The target was a ubiquitin-like domain-containing protein from Mesangiospermae: MIEVVLNDRLGKKVRVKCNEDDTIGDLKKLVAAQTGTRADKIRIQKWYTIYKDHITLKDYEIHDGMGLELYYN

The starting antibody Fv, numbered sequentially along each chain, was: VH: QVQLVQSGAEVKKPGASVKVSCKAFGYTFTKSPIHWVRQAPGQGLEWVGWILTENGKTNYAQKFQGRVTMTRDTSISTAYMELSRLRSDDTAVYYCARHRNLNFRLDIWGQGTMVTVSS VL: DIQMTQSPSSVSASVGDRVTIACRASESVYADLNWYQQRPGKAPQLLIYAARTLQSGVPSRFSGSGSGTDFTLTINSLQPEDFATYYCQQGYSMHLTFGGGTKLEIK

Backbone model:
């Protein structure tokens, strides 16, 4: 169980508790539930990397407390 | 065994350029960006920039913008840093380092290349 | 750029002591903070990443803590090989920055 912090372009923070074994797709569903948006409208990235839905947080080595970038399409 | 091996020491005059190489062993070169970090004698670490080895995109510290060029040759798993218009305060050990994943930790470092700039 | 301030700049300690080194960021870097050890004449080596995760092979006497702007590195029961310079580095911003270093010397 880890917590990640997703920051949108307006500076709003979404804090999500998740498992390292969750996929990015799973994380998007958790974010969607908290924000009232659709998971398929969410893009999560850090710098030049847009995180792909099928890869686990563990495989991306996303750590507890990591700051991620959140975009809505 | 994962390692980065750098080219040998350089002595240069002010106004010249230097090109340092960094050859990667034991991992897939294109999967991990390379950073360059320098350390003047008796001083701390100063980030110079990074290169995405996959596609050649670069990002330089503001201080070096316009004087530094980072390149790579994927066929020989080698990264390069060229610094132009050298000044005496560019005298430093220049390290290359491997960027592990997206939290920007530098887990493998080269042995360093001393660049001395003197008249 | 995010400025990283380390304190103290140097510390004298004895084998067996507990030492704490502080690192402060000018703005939040979340938990994206790494620590490096540099022995004299050697390249830096990664010690701790993600604020508190030990790199493989690093002894458990090292620990890291903090988030946001304030971070600490703690070395419990100093050993002779721990006398080195320690650097923090934020990895949140694309423009990486290092702290000024803390030199740990034998008393």
């Amino acid at each position: 169980m880890i917590e990640v912090v997703l920051n949108d372009r307006l500076g709003k923070k979404v804090r999500v508790k998740c498992n390292e074994d969750d996929t990015i797709g799973d994380l998007k569903k958790l974010v969607a539930a908290q924000t009232g948006t659709r998971a398929d409208k969410i893009r999560i990235q850090k710098w030049y990397t847009i995180y792909k839905d099928h890869i686990t947080l563990k495989d991306y080595e996303i750590h507890d407390g990591m700051g991620l970038e959140l975009y809505y399409n | 065994q994962v390692q980065l091996v750098q080219s040998g020491a350089e002595v240069k005059k002010p106004g010249a350029s230097v090109k340092v190489s960094c050859k990667a062993f034991g991992y897939t070169f294109t999967k991990s960006p390379i950073h360059w970090v320098r350390q003047a004698p008796g001083q701390g670490l100063e980030w110079v920039g990074w290169i995405l080895t996959e596609n050649g995109k670069t990002n330089y510290a503001q201080k070096f913008q316009g004087r530094v060029t980072m390149t790579r040759d994927t066929s020989i798993s080698t990264a390069y840093m060229e610094l132009s218009r050298l000044r005496s305060d560019d005298t430093a050990v220049y390290y290359c380092a491997r960027h592990r994943n997206l939290n920007f930790r530098l887990d493998i470092w080269g042995q360093g290349t001393m660049v001395t700039v003197s008249s | 750029d995010i400025q990283m301030t380390q304190s103290p700049s140097s510390v004298s300690a004895s084998v067996g002591d507990r030492v704490t080194i502080a690192c402060r960021a000018s703005e939040s870097v979340y938990a994206d903070l790494n620590w490096y050890q540099q022995r004299p004449g050697k390249a830096p080596q990664l010690l701790i990443y993600a604020a508190r995760t030990l790199q493989s092979g690093v002894p458990s006497r090292f620990s890291g803590s903090g988030s946001g702007t304030d971070f600490t590195l703690t070395i419990n029961s100093l050993q002779p090989e721990d006398f080195a310079t320690y650097y923090c580095q934020q990895g949140y911003s694309m423009h990486l920055t290092f702290g000024g270093g803390t030199k740990l010397e034998i008393k």

All structures and effects reported here were computed by a predictive model rather than measured.

The VL D32->N + VL Y92->L change was predicted to hurt binding relative to the starting Fv, the initial template. It removed a negative charge from CDR-L1 and an aromatic ring from CDR-L3. Neither Fv could be placed on the target with confidence, so no specific contact explained the loss.

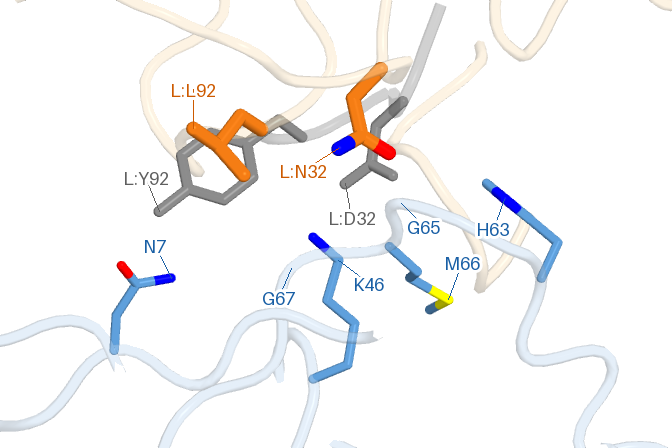
VL D32->N + VL Y92->L near target N7, K46, H63 and G67, with old side chains in gray, new ones in orange and target residues in blue. In every panel, a dashed line is a polar contact in that particular model; the text follows the consensus of the predictions, so the two can differ.

The binder bearing VH N103->E + VL Y30->P was predicted to stick less well than the template, again with an uncertain pose. Where the interface could be modelled confidently, VH N103 in CDR-H3 hydrogen-bonded to the backbone of target E61, and VL Y30 in CDR-L1 lay against target V5, N7, K13 and G67. Proline could hardly have covered that surface.

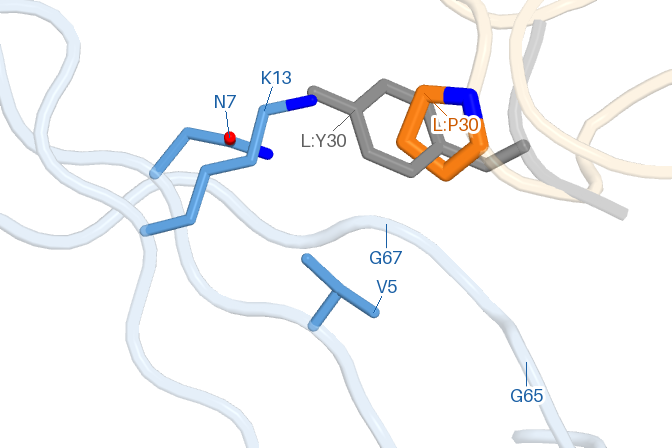
VL Y30->P beside target V5, N7, K13 and G67.

The model marked VL D32->T + VL S93->E as probably a worse binder. The pair took an acid out of CDR-L1 and put one into CDR-L3, preserving net charge. No reliable pose emerged, but the placement of charge may have mattered more than its total.

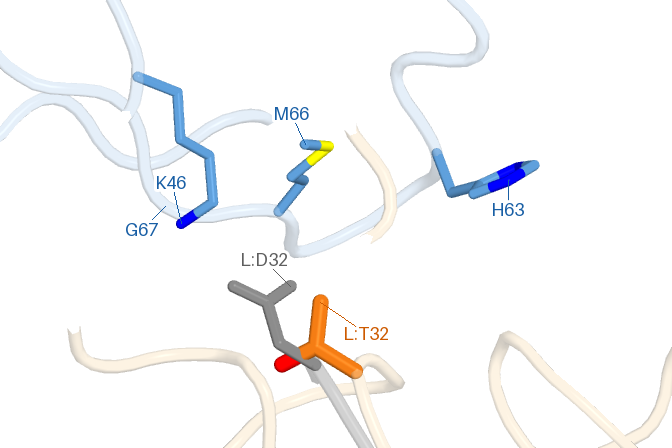
VL D32->T with target K46, H63, M66 and G67.

The VL A31->G + VL M94->Q change was computed to weaken binding. Glycine would allow CDR-L1 more flexibility, while glutamine made CDR-L3 more polar. With the complex unresolved, neither could be singled out as the cause.

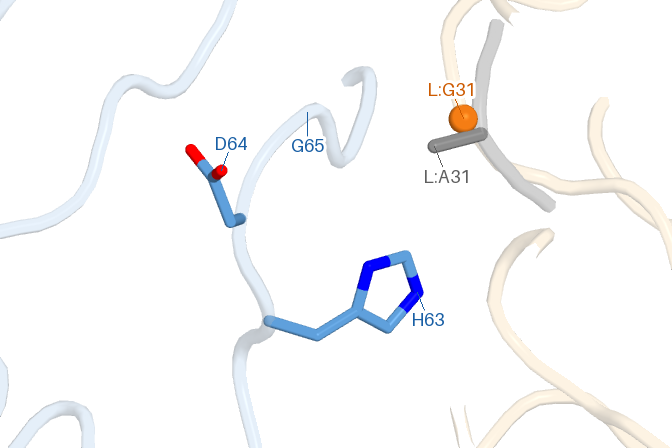
VL A31->G next to target H63, D64 and G65.

An Fv carrying VH N101->R + VL M94->L was expected to hold the target less well than the template. It added another arginine to an already basic CDR-H3 and a branched side chain to CDR-L3. Its position on the target was too uncertain to suggest a reason.

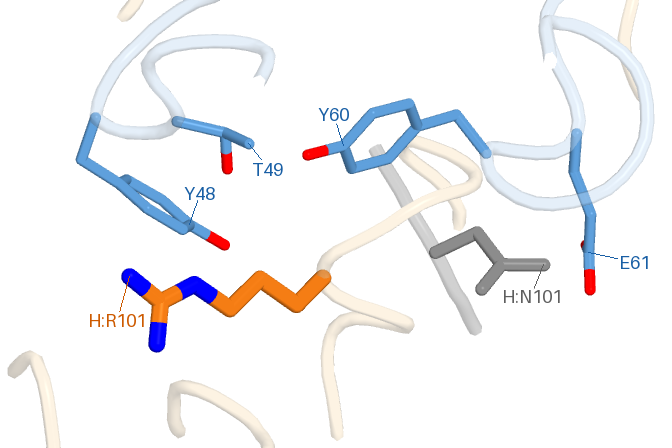
VH N101->R among target Y48, T49, Y60 and E61.

For VH L52->V + VL Y92->D, the prediction was a probable loss of binding. A hydrophobic side chain in CDR-H2 was shortened and the CDR-L3 ring gave way to an acid. Reduced nonpolar surface was a possible cause, though no dependable contacts supported it.

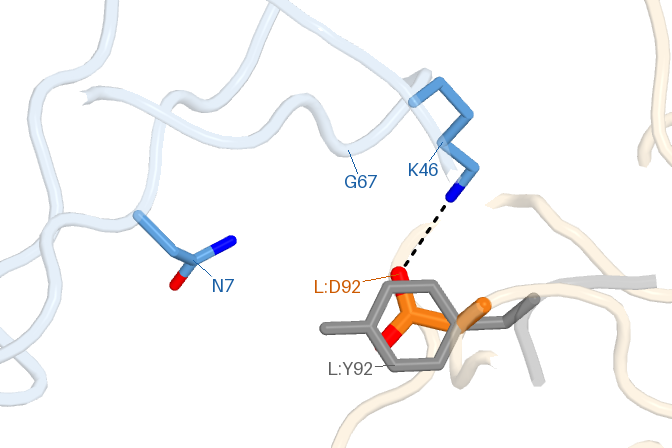
VL Y92->D near target N7, K46 and G67.

The VH R105->E + VL S93->R change hurt predicted binding. It reversed a charge in CDR-H3 and replaced a small polar residue in CDR-L3 with a long basic one. The binding mode remained undefined, leaving the effects of charge and size unseparated.

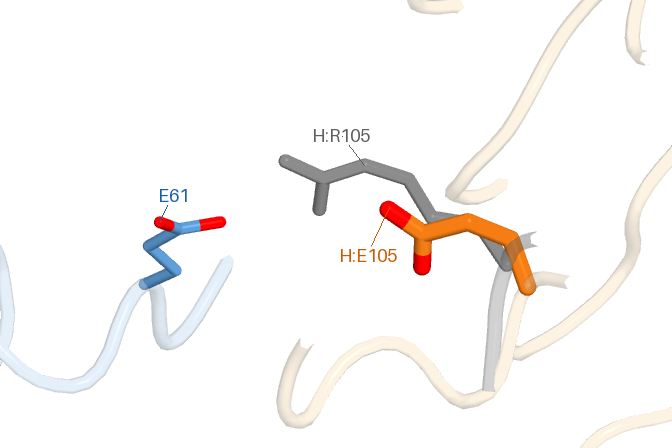
VH R105->E shown with target E61.

The binder bearing VH L52->E + VH N103->H was modelled as sticking more weakly than the template. It put a charge at a hydrophobic CDR-H2 position and a ring in place of a small CDR-H3 amide. Burying glutamate could have been costly, but the pose was not firm enough to tell.

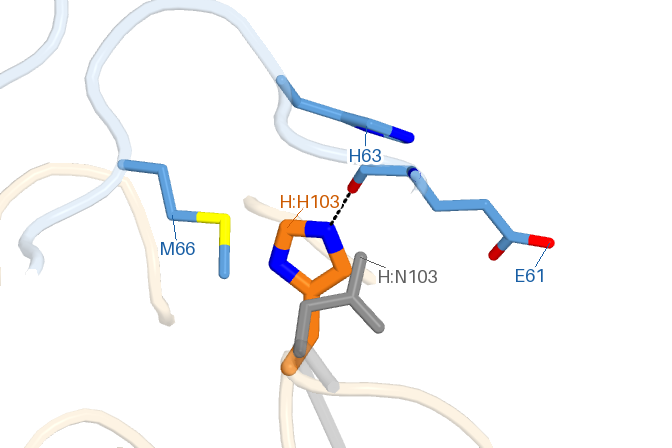
VH N103->H beside target E61, H63 and M66.

VH N101->H + VL D32->G was rated by the model as probably a poorer binder, also without a settled pose. All three designs lacking VL D32 had now fared worse, although each carried a second mutation. In the confidently modelled interface, this aspartate formed a salt bridge with target K46, which asparagine, threonine and glycine could not reproduce.

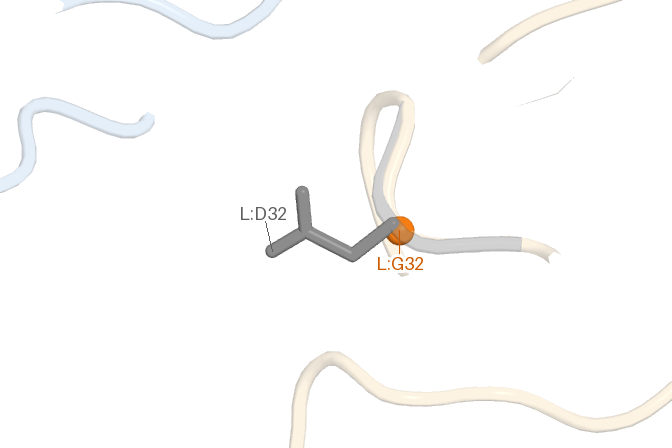
VL D32->G with the old binder laid onto the new pose and no target residue close enough to draw.

The VH R105->K + VL A31->Q change was predicted to impair binding. Lysine kept the CDR-H3 charge but gave up arginine's broad hydrogen-bonding group, and glutamine enlarged a small CDR-L1 residue. No trustworthy contacts were available to explain the result.

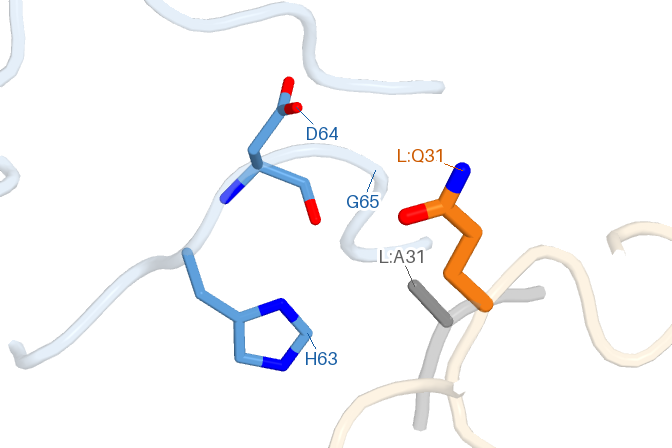
VL A31->Q next to target H63, D64 and G65.

With VH R100->E + VH R105->Q, the Fv was expected to attach less well than the template, which remained the starting sequence. CDR-H3 lost two positive charges and gained a negative one. This design had no reliable pose, but in the well-defined interface VH R100 paired with target E61, so a glutamate there may have been repelled.

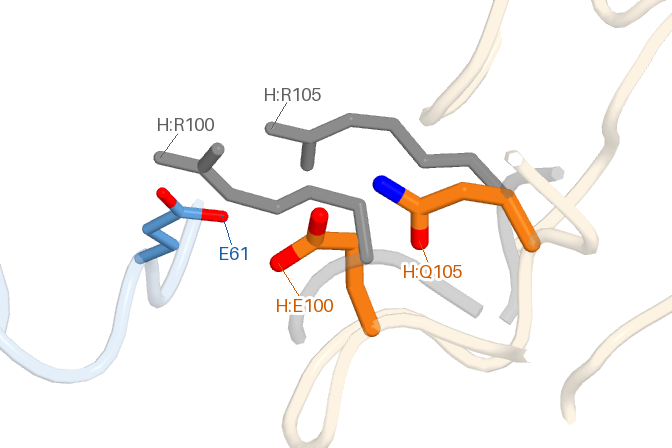
VH R100->E + VH R105->Q shown with target E61.

The model marked VH H99->L + VL M94->Q as probably a better binder, and this design became the template. The Fv now took a confident pose, with VH L99 in CDR-H3 resting against target W47 and Y48, and VL Q94 in CDR-L3 against target W47. Leucine plausibly suited these aromatic rings better than the more polar histidine. VL M94->Q had earlier fared worse alongside VL A31->G, which hinted at a role for the leucine, but neither mutation was tested alone.

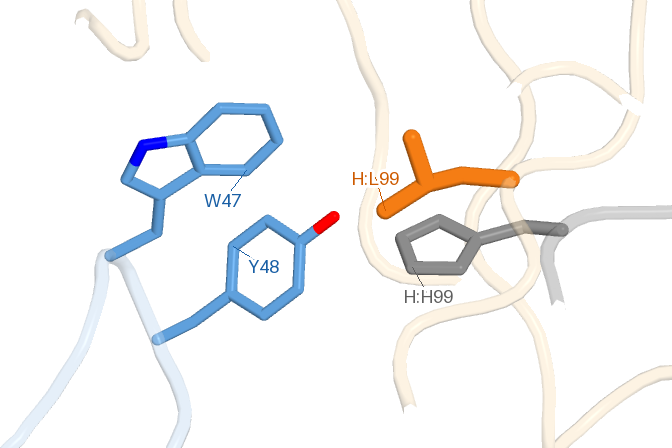
VH H99->L beside target W47 and Y48.

The VH L52->Y + VL A31->P change was predicted to hurt binding severely and was not kept. In the template, VH L52 touched target Y48, while VL A31 sat against target G65 and shared a backbone-to-backbone hydrogen bond with it. The variant could no longer be placed reliably. Proline lacks an amide hydrogen and restricts the backbone, so it may have broken that pairing, and the larger tyrosine may have crowded target Y48.

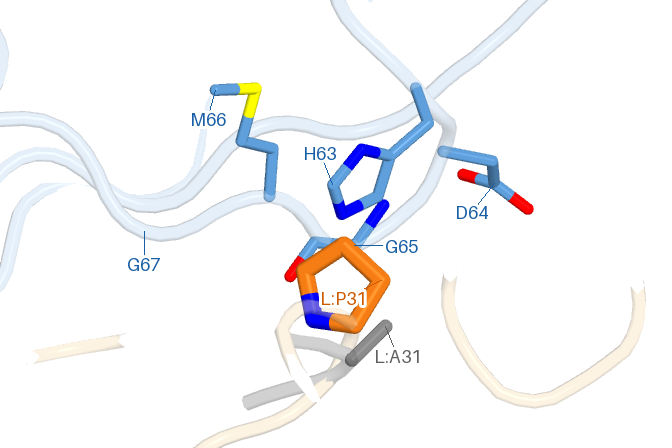
VL A31->P near target H63, G65 and M66, with the variant laid onto the template's pose.

The binder bearing VL G91->D + VL L96->F was computed to stick far less well than the template, which was retained. Both positions lay in CDR-L3, where the backbone of VL G91 had hydrogen-bonded to target K46 and VL L96 had leaned on target W47. The defined pose was lost. Both replacements were larger, suggesting little spare room here, and aspartate may also have disfavored a backbone shape open to glycine.

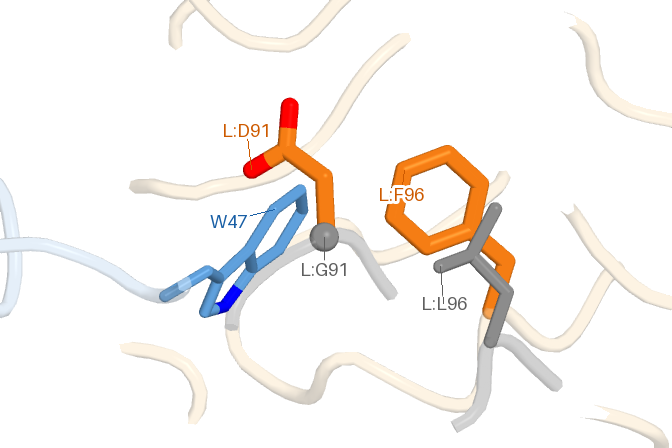
VL G91->D + VL L96->F with target W47.

For VH L52->I + VH L102->R, the prediction was a probable gain in binding, and both mutations entered the template. Isoleucine kept the CDR-H2 contact with target Y48. In CDR-H3, VH L102 had touched only target E61, whereas arginine lay along target Y60 and E61 and hydrogen-bonded to the backbone of target D59. A long, positive side chain appeared well matched to this acidic stretch, although its contribution was not isolated.

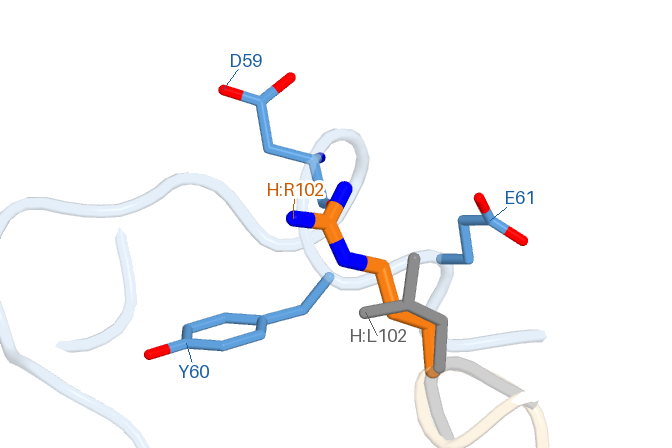
VH L102->R alongside target D59, Y60 and E61.

The VH I52->L + VL Y92->L change was predicted to help binding greatly and was carried forward. The restored VH L52 still contacted target Y48. In CDR-L3, VL L92 gave up the tyrosine's hydrogen bond to target N7, but kept both its backbone hydrogen bond to target W47 and its packing against target G67. Elsewhere, VH R102 gained a salt bridge with target E61. The local contacts did not explain so large a gain, and the Fv may have settled slightly differently. VL Y92->L had also been part of the unfavorable first design, so its effect there may have been masked by VL D32->N or depended on the template.

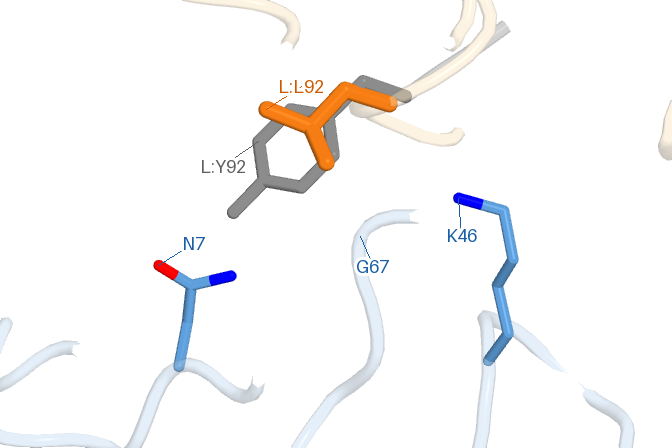
VL Y92->L near target N7, K46 and G67.

This last design was the best overall, with far better predicted binding than the start. It differed by VH H99->L + VH L102->R + VL Y92->L + VL M94->Q, giving: VH: QVQLVQSGAEVKKPGASVKVSCKAFGYTFTKSPIHWVRQAPGQGLEWVGWILTENGKTNYAQKFQGRVTMTRDTSISTAYMELSRLRSDDTAVYYCARLRNRNFRLDIWGQGTMVTVSS VL: DIQMTQSPSSVSASVGDRVTIACRASESVYADLNWYQQRPGKAPQLLIYAARTLQSGVPSRFSGSGSGTDFTLTINSLQPEDFATYYCQQGLSQHLTFGGGTKLEIK

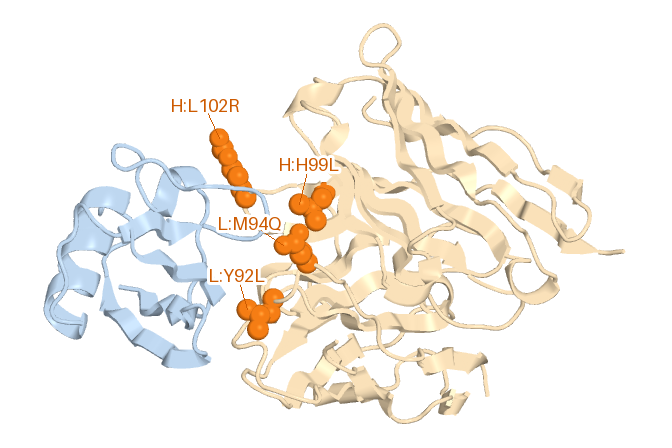
The final complex, with the target in pale blue, the binder in pale orange and side chains that differ from the start as orange spheres.

Overall, the predictions favored a largely nonpolar cradle for target W47 and Y48, built from VH P33, W50, L52, L99 and F104 and VL L96. VL Q94 also touched target W47, and VH H35 hydrogen-bonded to target Y48. Around this core they favored complementary charges, with arginines at VH 100 and 102 facing target E61 and an aspartate at VL 32 facing target K46. The preferred design also had tyrosine at VL 30 across the target's strands, asparagine at VH 103, leucine at VL 92, and small residues at VL 31 and 91, where the backbone made the hydrogen bonds. Because mutations were tested in pairs, the changes to avoid could only be inferred. These were removing the VL D32 charge, adding acids to CDR-H3, placing proline in CDR-L1, and enlarging VH 52, VL 91 or VL 96.